Student: The target is the competence-specific genes regulator from Oceanospirillales, possibly just one domain of it.

Target sequence: MKKIRDLRGLGVKSEETLAKVGILNVDTLREVGAVAAFYRLKVAGFKPSLNFLYAMVGGLTDRSWLEVAQSEREQLLAELESIELLEQMFLK

Starting minibinder: SLSKAEEKLLKEGIKELRKLAKKYNFSKKTYNILLAILKAVAAGDDKKDDLGELLSEEADKAMDFLVDFYSKVKKVKEAKAAKGGGGGKKKKNN

Structure prediction before any mutation:
Amino acid sequence: MKKIRDLRGLGVKSEETLAKVGILNVDTLREVGAVAAFYRLKVAGFKPSLNFLYAMVGGLTDRSWLEVAQSEREQLLAELESIELLEQMFLK
Amino acid sequence: SLSKAEEKLLKEGIKELRKLAKKYNFSKKTYNILLAILKAVAAGDDKKDDLGELLSEEADKAMDFLVDFYSKVKKVKEAKAAKGGGGGKKKKNN
Repeated sequence: MKKIRDLRGLGVKSEETLAKVGILNVDTLREVGAVAAFYRLKVAGFKPSLNFLYAMVGGLTDRSWLEVAQSEREQLLAELESIELLEQMFLK
Repeated sequence: SLSKAEEKLLKEGIKELRKLAKKYNFSKKTYNILLAILKAVAAGDDKKDDLGELLSEEADKAMDFLVDFYSKVKKVKEAKAAKGGGGGKKKKNN
């Protein structure tokens, strides 16, 4: 079974970081999604770089994180804003 | 085993990286990570590593350059693959 550290653009550090928010393998990362995983890191206080968001998308789709940064930055930021908005709607 | 075109792009990229590092006063750590990114891109980004995650926001000033560098290398690699896959007219054996 492929480990997070084996995905393109991700490695041991990325795997350790994602483990801190309960994402232990590729199947879980794919199910959760890169944007939601990034959000979990933000709310847990880790302050992840947008480059890490690009790297997770790239790893799941076998693309360079730089290609993702070029082609999907605006879409990914909009998705992140949408998750943040939904979370605010459900907080007390 | 970079092609001549890839080696030229890498050399040009390193020169530009040095200019950016001086202009924006990048730390040695940031410079070394950016250099590793250039080398990984030139090699086809086949190596596992955390270069995107490790790159600090200090290097945001270099992002346009990195994307441009990636695009140039990608075009060279695509042209090489297309020629190798579609070019049956050359005989380079012997």

How does this design sit?

Tutor: The structures, and every verdict on binding, are computed rather than measured. In the binder's third helix, Asp49 and Asp50 hydrogen-bond to the target stretch from Leu10 to Ser14. Binder Ile37 and Met63 rest against target Trp65, while Val67, Tyr70, Ser71 and Lys74 in the binder's fourth helix meet target Leu66, Glu67 and Gln70.

Student: What happens on changing binder valine 67 to lysine?

Tutor: The valine lies against target Gln70. The change is predicted to weaken binding. Lysine reaches target Ala69 and Gln70 but sits near the positive Arg73, so repulsion may be responsible.

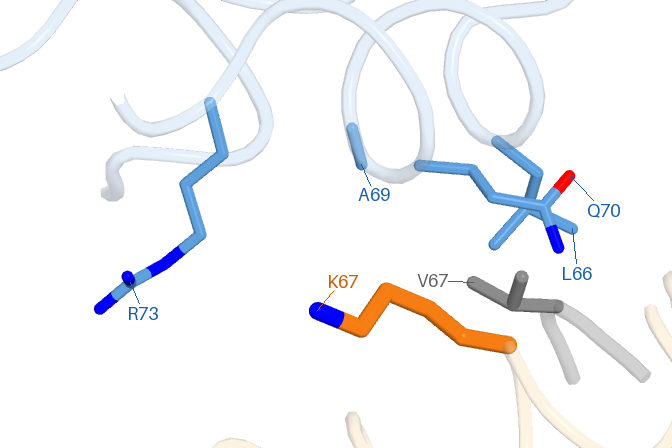
Valine 67 (gray) to lysine (orange), with target Leu66, Ala69, Gln70 and Arg73 in blue. Throughout, dashed lines are the polar contacts of just the one model drawn; the text follows the consensus of the predictions, so the two can differ.

Student: And leucine 55 to threonine?

Tutor: This loop leucine has no steady partner on the target. The mutant is less likely to bind, by the model. Threonine only grazes target Ser49, and binder Asp50 loses its hydrogen bonds to the backbone of target Gly11 and Val12, suggesting an indirect cost.

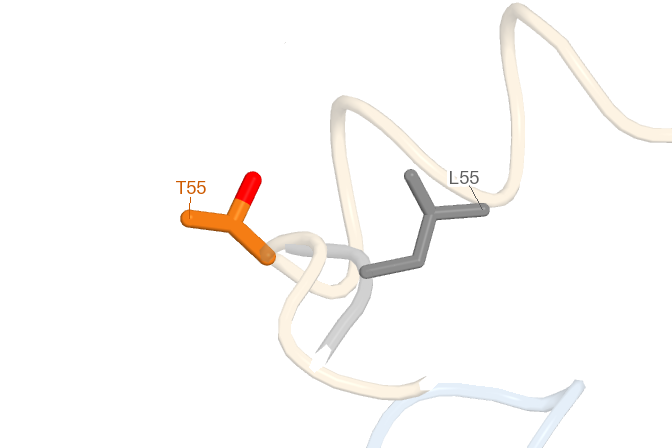
Leucine 55 to threonine, with the old binder laid onto the new pose.

Student: What about isoleucine 37 to arginine?

Tutor: From the second helix, the isoleucine leans on target Trp65. Replacing it is expected to hurt. Arginine hardly meets that ring, and binder Lys74 loses its salt bridge to target Glu67. A compact nonpolar side chain probably suits the tryptophan better.

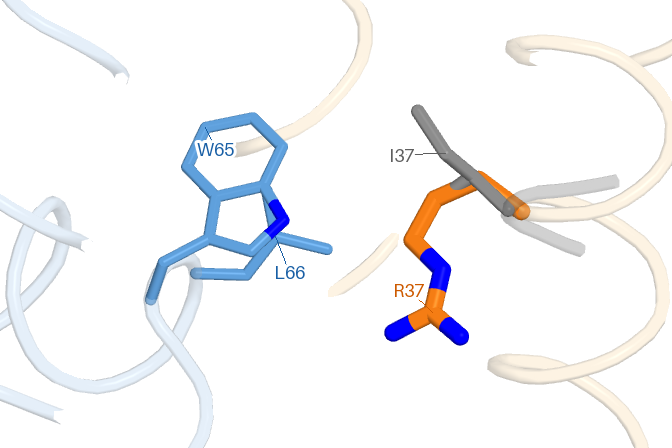
Isoleucine 37 to arginine, beside target Trp65 and Leu66.

Student: Leucine 66 to glutamine, in the binder's fourth helix?

Tutor: That leucine just brushes target Trp65 and Leu66. Predicted binding is far weaker, and the mutant cannot be placed reliably on the target. Such light contacts don't explain the loss; perhaps the leucine supports the binder's own fold.

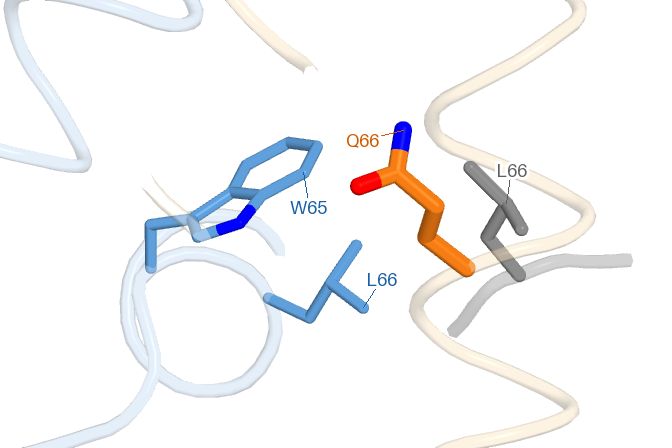
Leucine 66 to glutamine, laid onto the earlier pose beside target Trp65 and Leu66.

Student: How about lysine 77 to asparagine?

Tutor: Farther along the same helix, this lysine makes no lasting target contact. The change is predicted to strengthen binding, so this mutant replaces the start as the best design so far. Asparagine finds no steady partner either, but the pose shifts. Binder Lys48 gains a backbone hydrogen bond to target Trp65 and contact with Leu66, though it nears the like-charged Arg8. Binder Asp50 lets go of target Gly11 and Val12. The benefit seems indirect, and the contacts don't reveal why the binder moves.

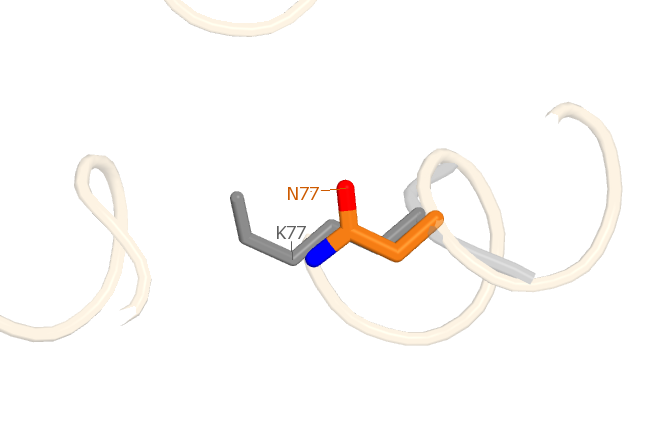
Lysine 77 to asparagine, with the old binder laid onto the new pose.

Student: Carrying Asn77 forward, what does aspartate 49 to serine do?

Tutor: In the shifted pose, the aspartate forms a salt bridge with target Arg8 and a hydrogen bond with target Ser64. The change is expected to hurt badly. Serine merely skims target Gly9 and Leu10, and binder Lys48 loses its contacts. Binder Asp46 pairs with the arginine instead, apparently a poor substitute for a charge at position 49.

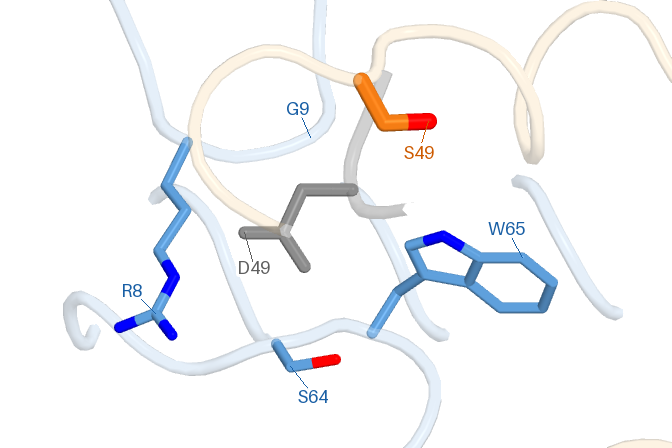
Aspartate 49 to serine, with target Arg8, Gly9, Ser64 and Trp65.

Student: And glutamate 53 to glycine?

Tutor: This third-helix glutamate hydrogen-bonds to target Ser14 and the backbone of Gly11. Predicted binding is weaker. The pose moves, leaving glycine in faint contact with target Ser14 and Phe52. Losing the carboxylate's hydrogen bonds is a likely cause, and glycine may also loosen the helix.

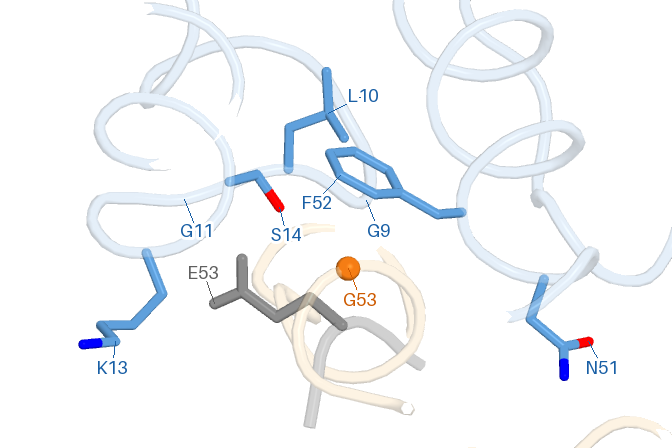
Glutamate 53 to glycine, with target residues including Gly11, Ser14 and Phe52.

Student: What of aspartate 60 to asparagine?

Tutor: The aspartate, in the fourth helix, nestles against target Ser49 and Leu50 and hydrogen-bonds to the latter's backbone. This mutant is much less likely to bind, by the model. Asparagine keeps that bond but stops packing against the leucine, and binder Lys48 disengages. A charged group may hold the backbone NH more firmly than a neutral amide does.

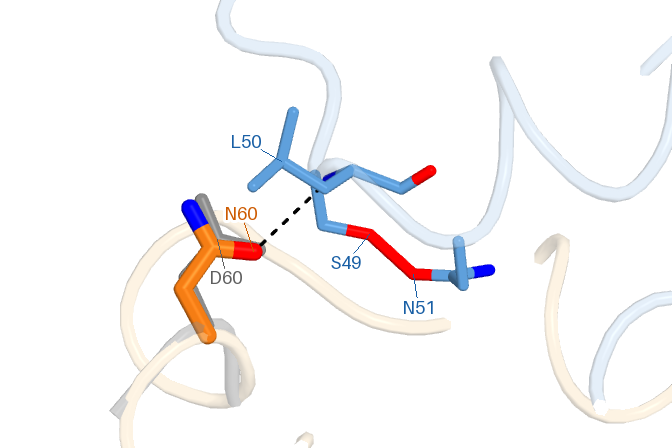
Aspartate 60 to asparagine, beside target Ser49, Leu50 and Asn51.

Student: Suppose we change aspartate 49 to glutamate?

Tutor: Again, the aspartate holds target Arg8 and Ser64. The change is predicted to destabilize the complex. Glutamate makes a backbone hydrogen bond to target Trp65 but keeps neither original partner. The charge is the same, so the extra length probably misplaces it.

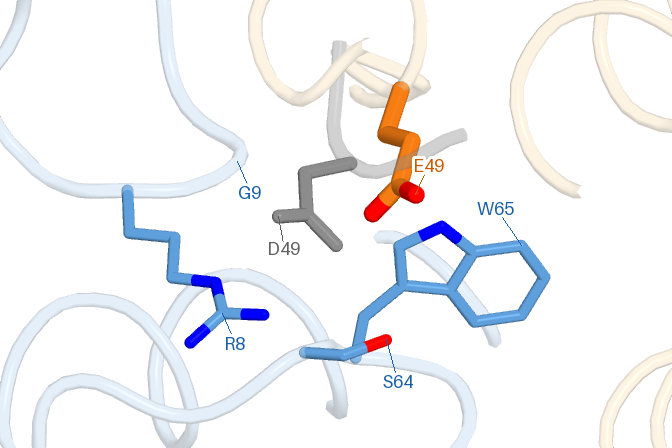
Aspartate 49 to glutamate, with target Arg8, Gly9, Ser64 and Trp65.

Student: Next door, lysine 48 to threonine?

Tutor: The lysine touches target Leu66, lies near Arg8 and has that backbone bond to Trp65. Predicted binding is about the same, and the change is not kept. Threonine preserves both the bond and the packing, which apparently don't require lysine. The like-charge pairing disappears, but so does binder Asp49's bond to target Ser64.

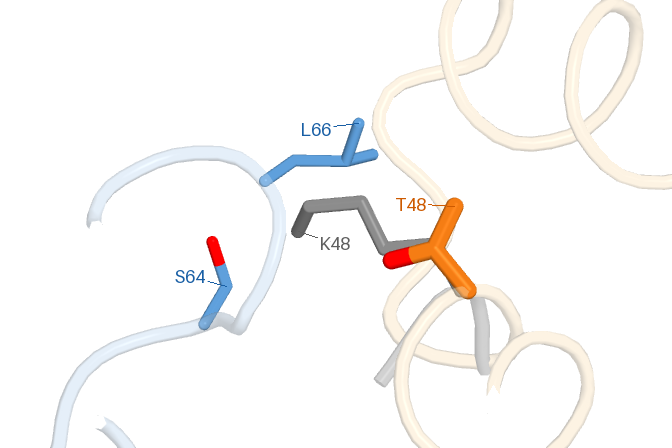
Lysine 48 to threonine, near target Ser64 and Leu66.

Student: How does glutamate 57 to valine fare?

Tutor: Early in the fourth helix, the glutamate lightly touches target Lys47 and Ser49. The change is expected to hurt. Valine settles against that lysine, while binder Lys48 loses its hold. An acid may better suit this positive neighbor, though the glutamate shows no steady salt bridge.

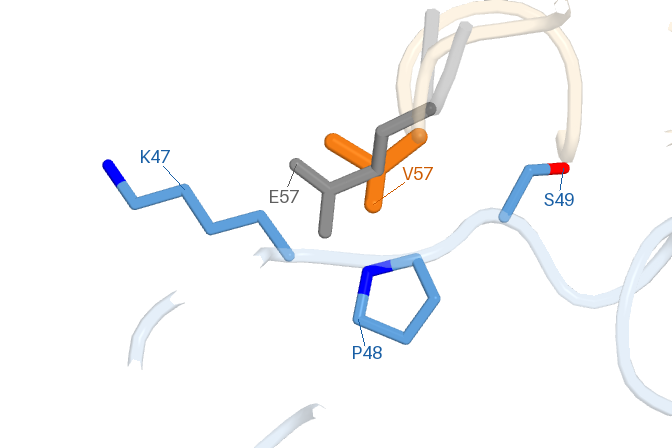
Glutamate 57 to valine, with target Lys47, Pro48 and Ser49.

Student: And methionine 63 to aspartate?

Tutor: The methionine lies against the rings of target Tyr54 and Trp65. This change is predicted to destabilize the complex greatly. The pose shifts, and aspartate forms a hydrogen bond with target Tyr54 and a salt bridge with Arg73. These probably cannot repay the lost nonpolar packing and the cost of stripping water from a charge.

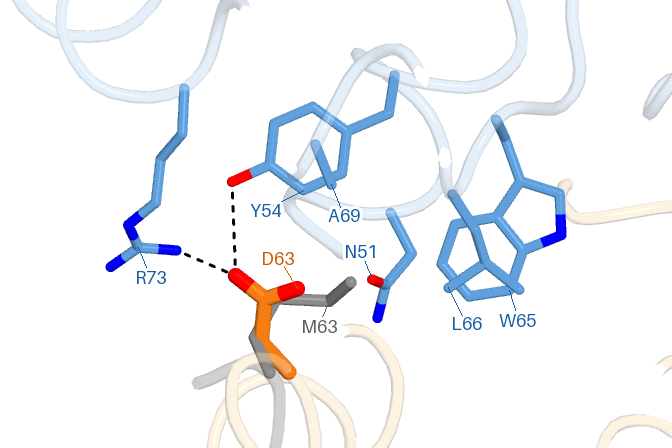
Methionine 63 to aspartate, with target residues including Tyr54, Trp65 and Arg73.

Student: What about tyrosine 70 to leucine?

Tutor: The tyrosine spans target Leu66, Glu67 and Gln70. Predicted binding is much weaker. Leucine retains the other contacts but misses target Glu67, and binder Lys48 comes off target Leu66. The broad ring seems to cover this surface in a way leucine cannot.

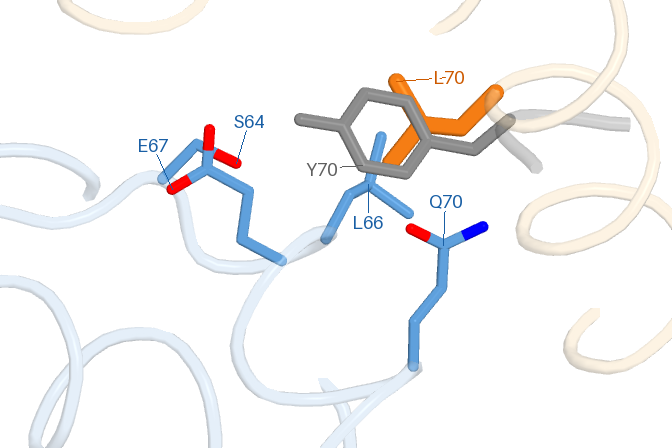
Tyrosine 70 to leucine, beside target Ser64, Leu66, Glu67 and Gln70.

Student: Lysine 48 to phenylalanine?

Tutor: As before, the lysine has its backbone bond to target Trp65 and rests on target Leu66. The mutant is about as likely to bind, by the model, so lysine stays. Phenylalanine keeps both contacts and adds target Ser64, which loses its hydrogen bond to binder Asp49. As with threonine, the backbone seems to matter more than the side chain.

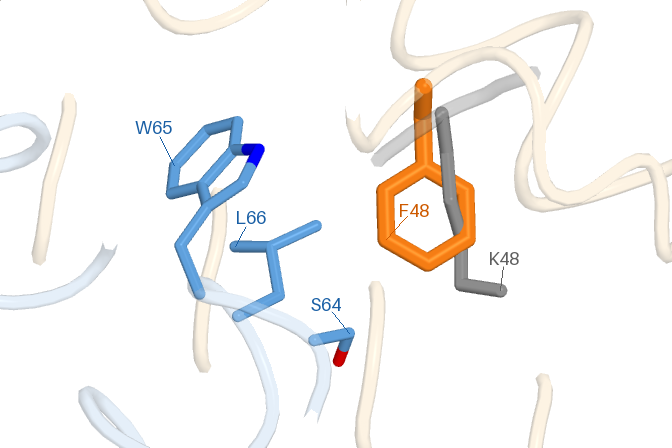
Lysine 48 to phenylalanine, near target Ser64, Trp65 and Leu66.

Student: And aspartate 49 to alanine?

Tutor: This replaces the carboxylate that engages target Arg8 and Ser64. It is predicted to weaken binding sharply. The binder shifts, and alanine scarcely reaches target Gly9 and Leu10. Both neutral replacements cost more than glutamate does, suggesting that charge and length each matter.

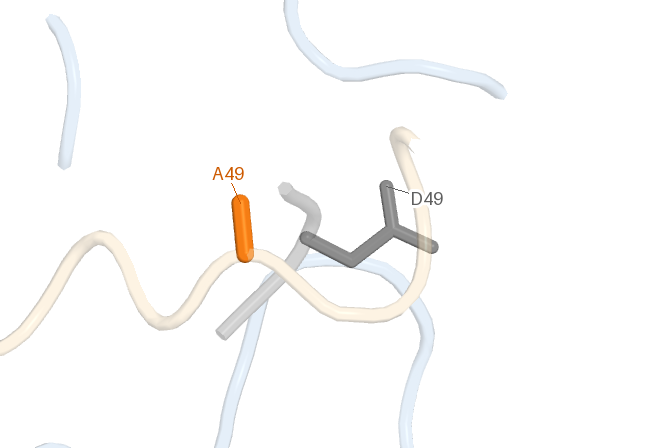
Aspartate 49 to alanine, with the old binder laid onto the new pose.

Student: What does methionine 63 to tyrosine do?

Tutor: The methionine, again, contacts target Tyr54 and Trp65. Predicted binding is far stronger, making this the best design so far. Tyrosine fits against target Tyr54, Ala69 and Arg73 and hydrogen-bonds to the Ala69 backbone. Binder Asp60 gains a bond to target Ser49, although binder Asp64 loses a salt bridge to target Arg73. Unlike aspartate, tyrosine offers a polar tip on a large neutral ring, which probably lets it both fill the site and bond there.

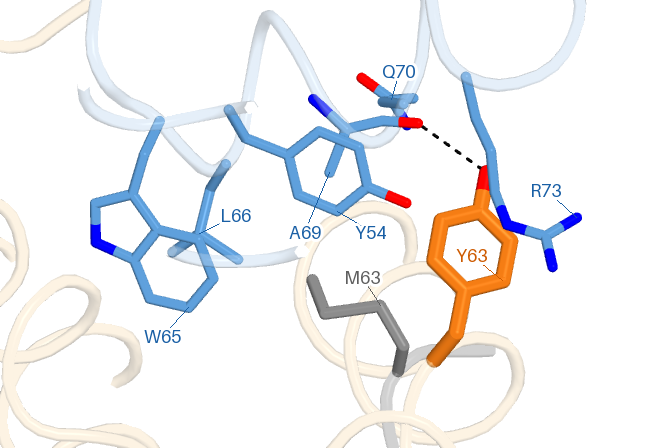
Methionine 63 to tyrosine, with target residues including Tyr54, Trp65, Ala69 and Arg73.

Student: Which design is best overall?

Tutor: The one combining lysine 77 to asparagine with methionine 63 to tyrosine. Its predicted binding is far stronger than the starting design's, and its interface is modelled with confidence.

Final sequence: SLSKAEEKLLKEGIKELRKLAKKYNFSKKTYNILLAILKAVAAGDDKKDDLGELLSEEADKAYDFLVDFYSKVKKVNEAKAAKGGGGGKKKKNN

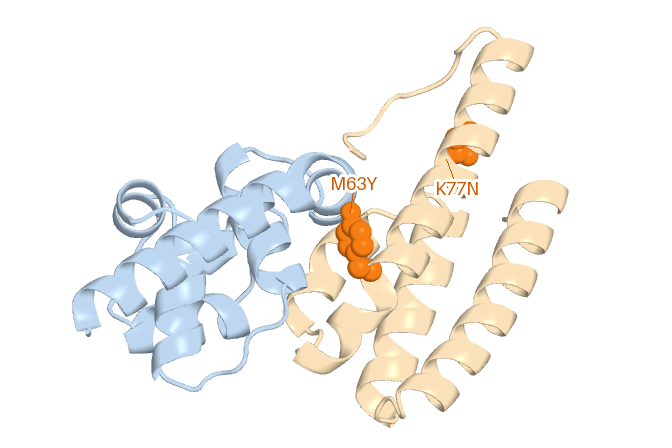
The whole final complex, with the target pale blue, the binder pale orange, and binder Tyr63 and Asn77 as orange spheres.

Student: So what does this target want from a binder?

Tutor: The predictions favor acidic side chains facing the target's loops. Binder Asp49 pairs with target Arg8 and Ser64, binder Glu53 with target Gly11 and nearby Ser14, and binder Asp60 with target Ser49 and Leu50. Even close substitutes, glutamate at 49 or asparagine at 60, are expected to hurt.

Against the target's helical surface, around Tyr54 and from Trp65 to Arg73, they favor aromatic and nonpolar binder residues: Tyr63 and Tyr70, supported by Ile37, Leu66 and Val67. Binder position 48 tolerates varied side chains while keeping its backbone bond, and Asn77 appears to help indirectly.

They argue against putting charge at binder positions 37, 63 or 67, shrinking Tyr70 or removing the anchoring acids. Nor is a binder residue free to change just because it makes little contact, as the predicted losses at Leu55, Glu57 and especially Leu66 show.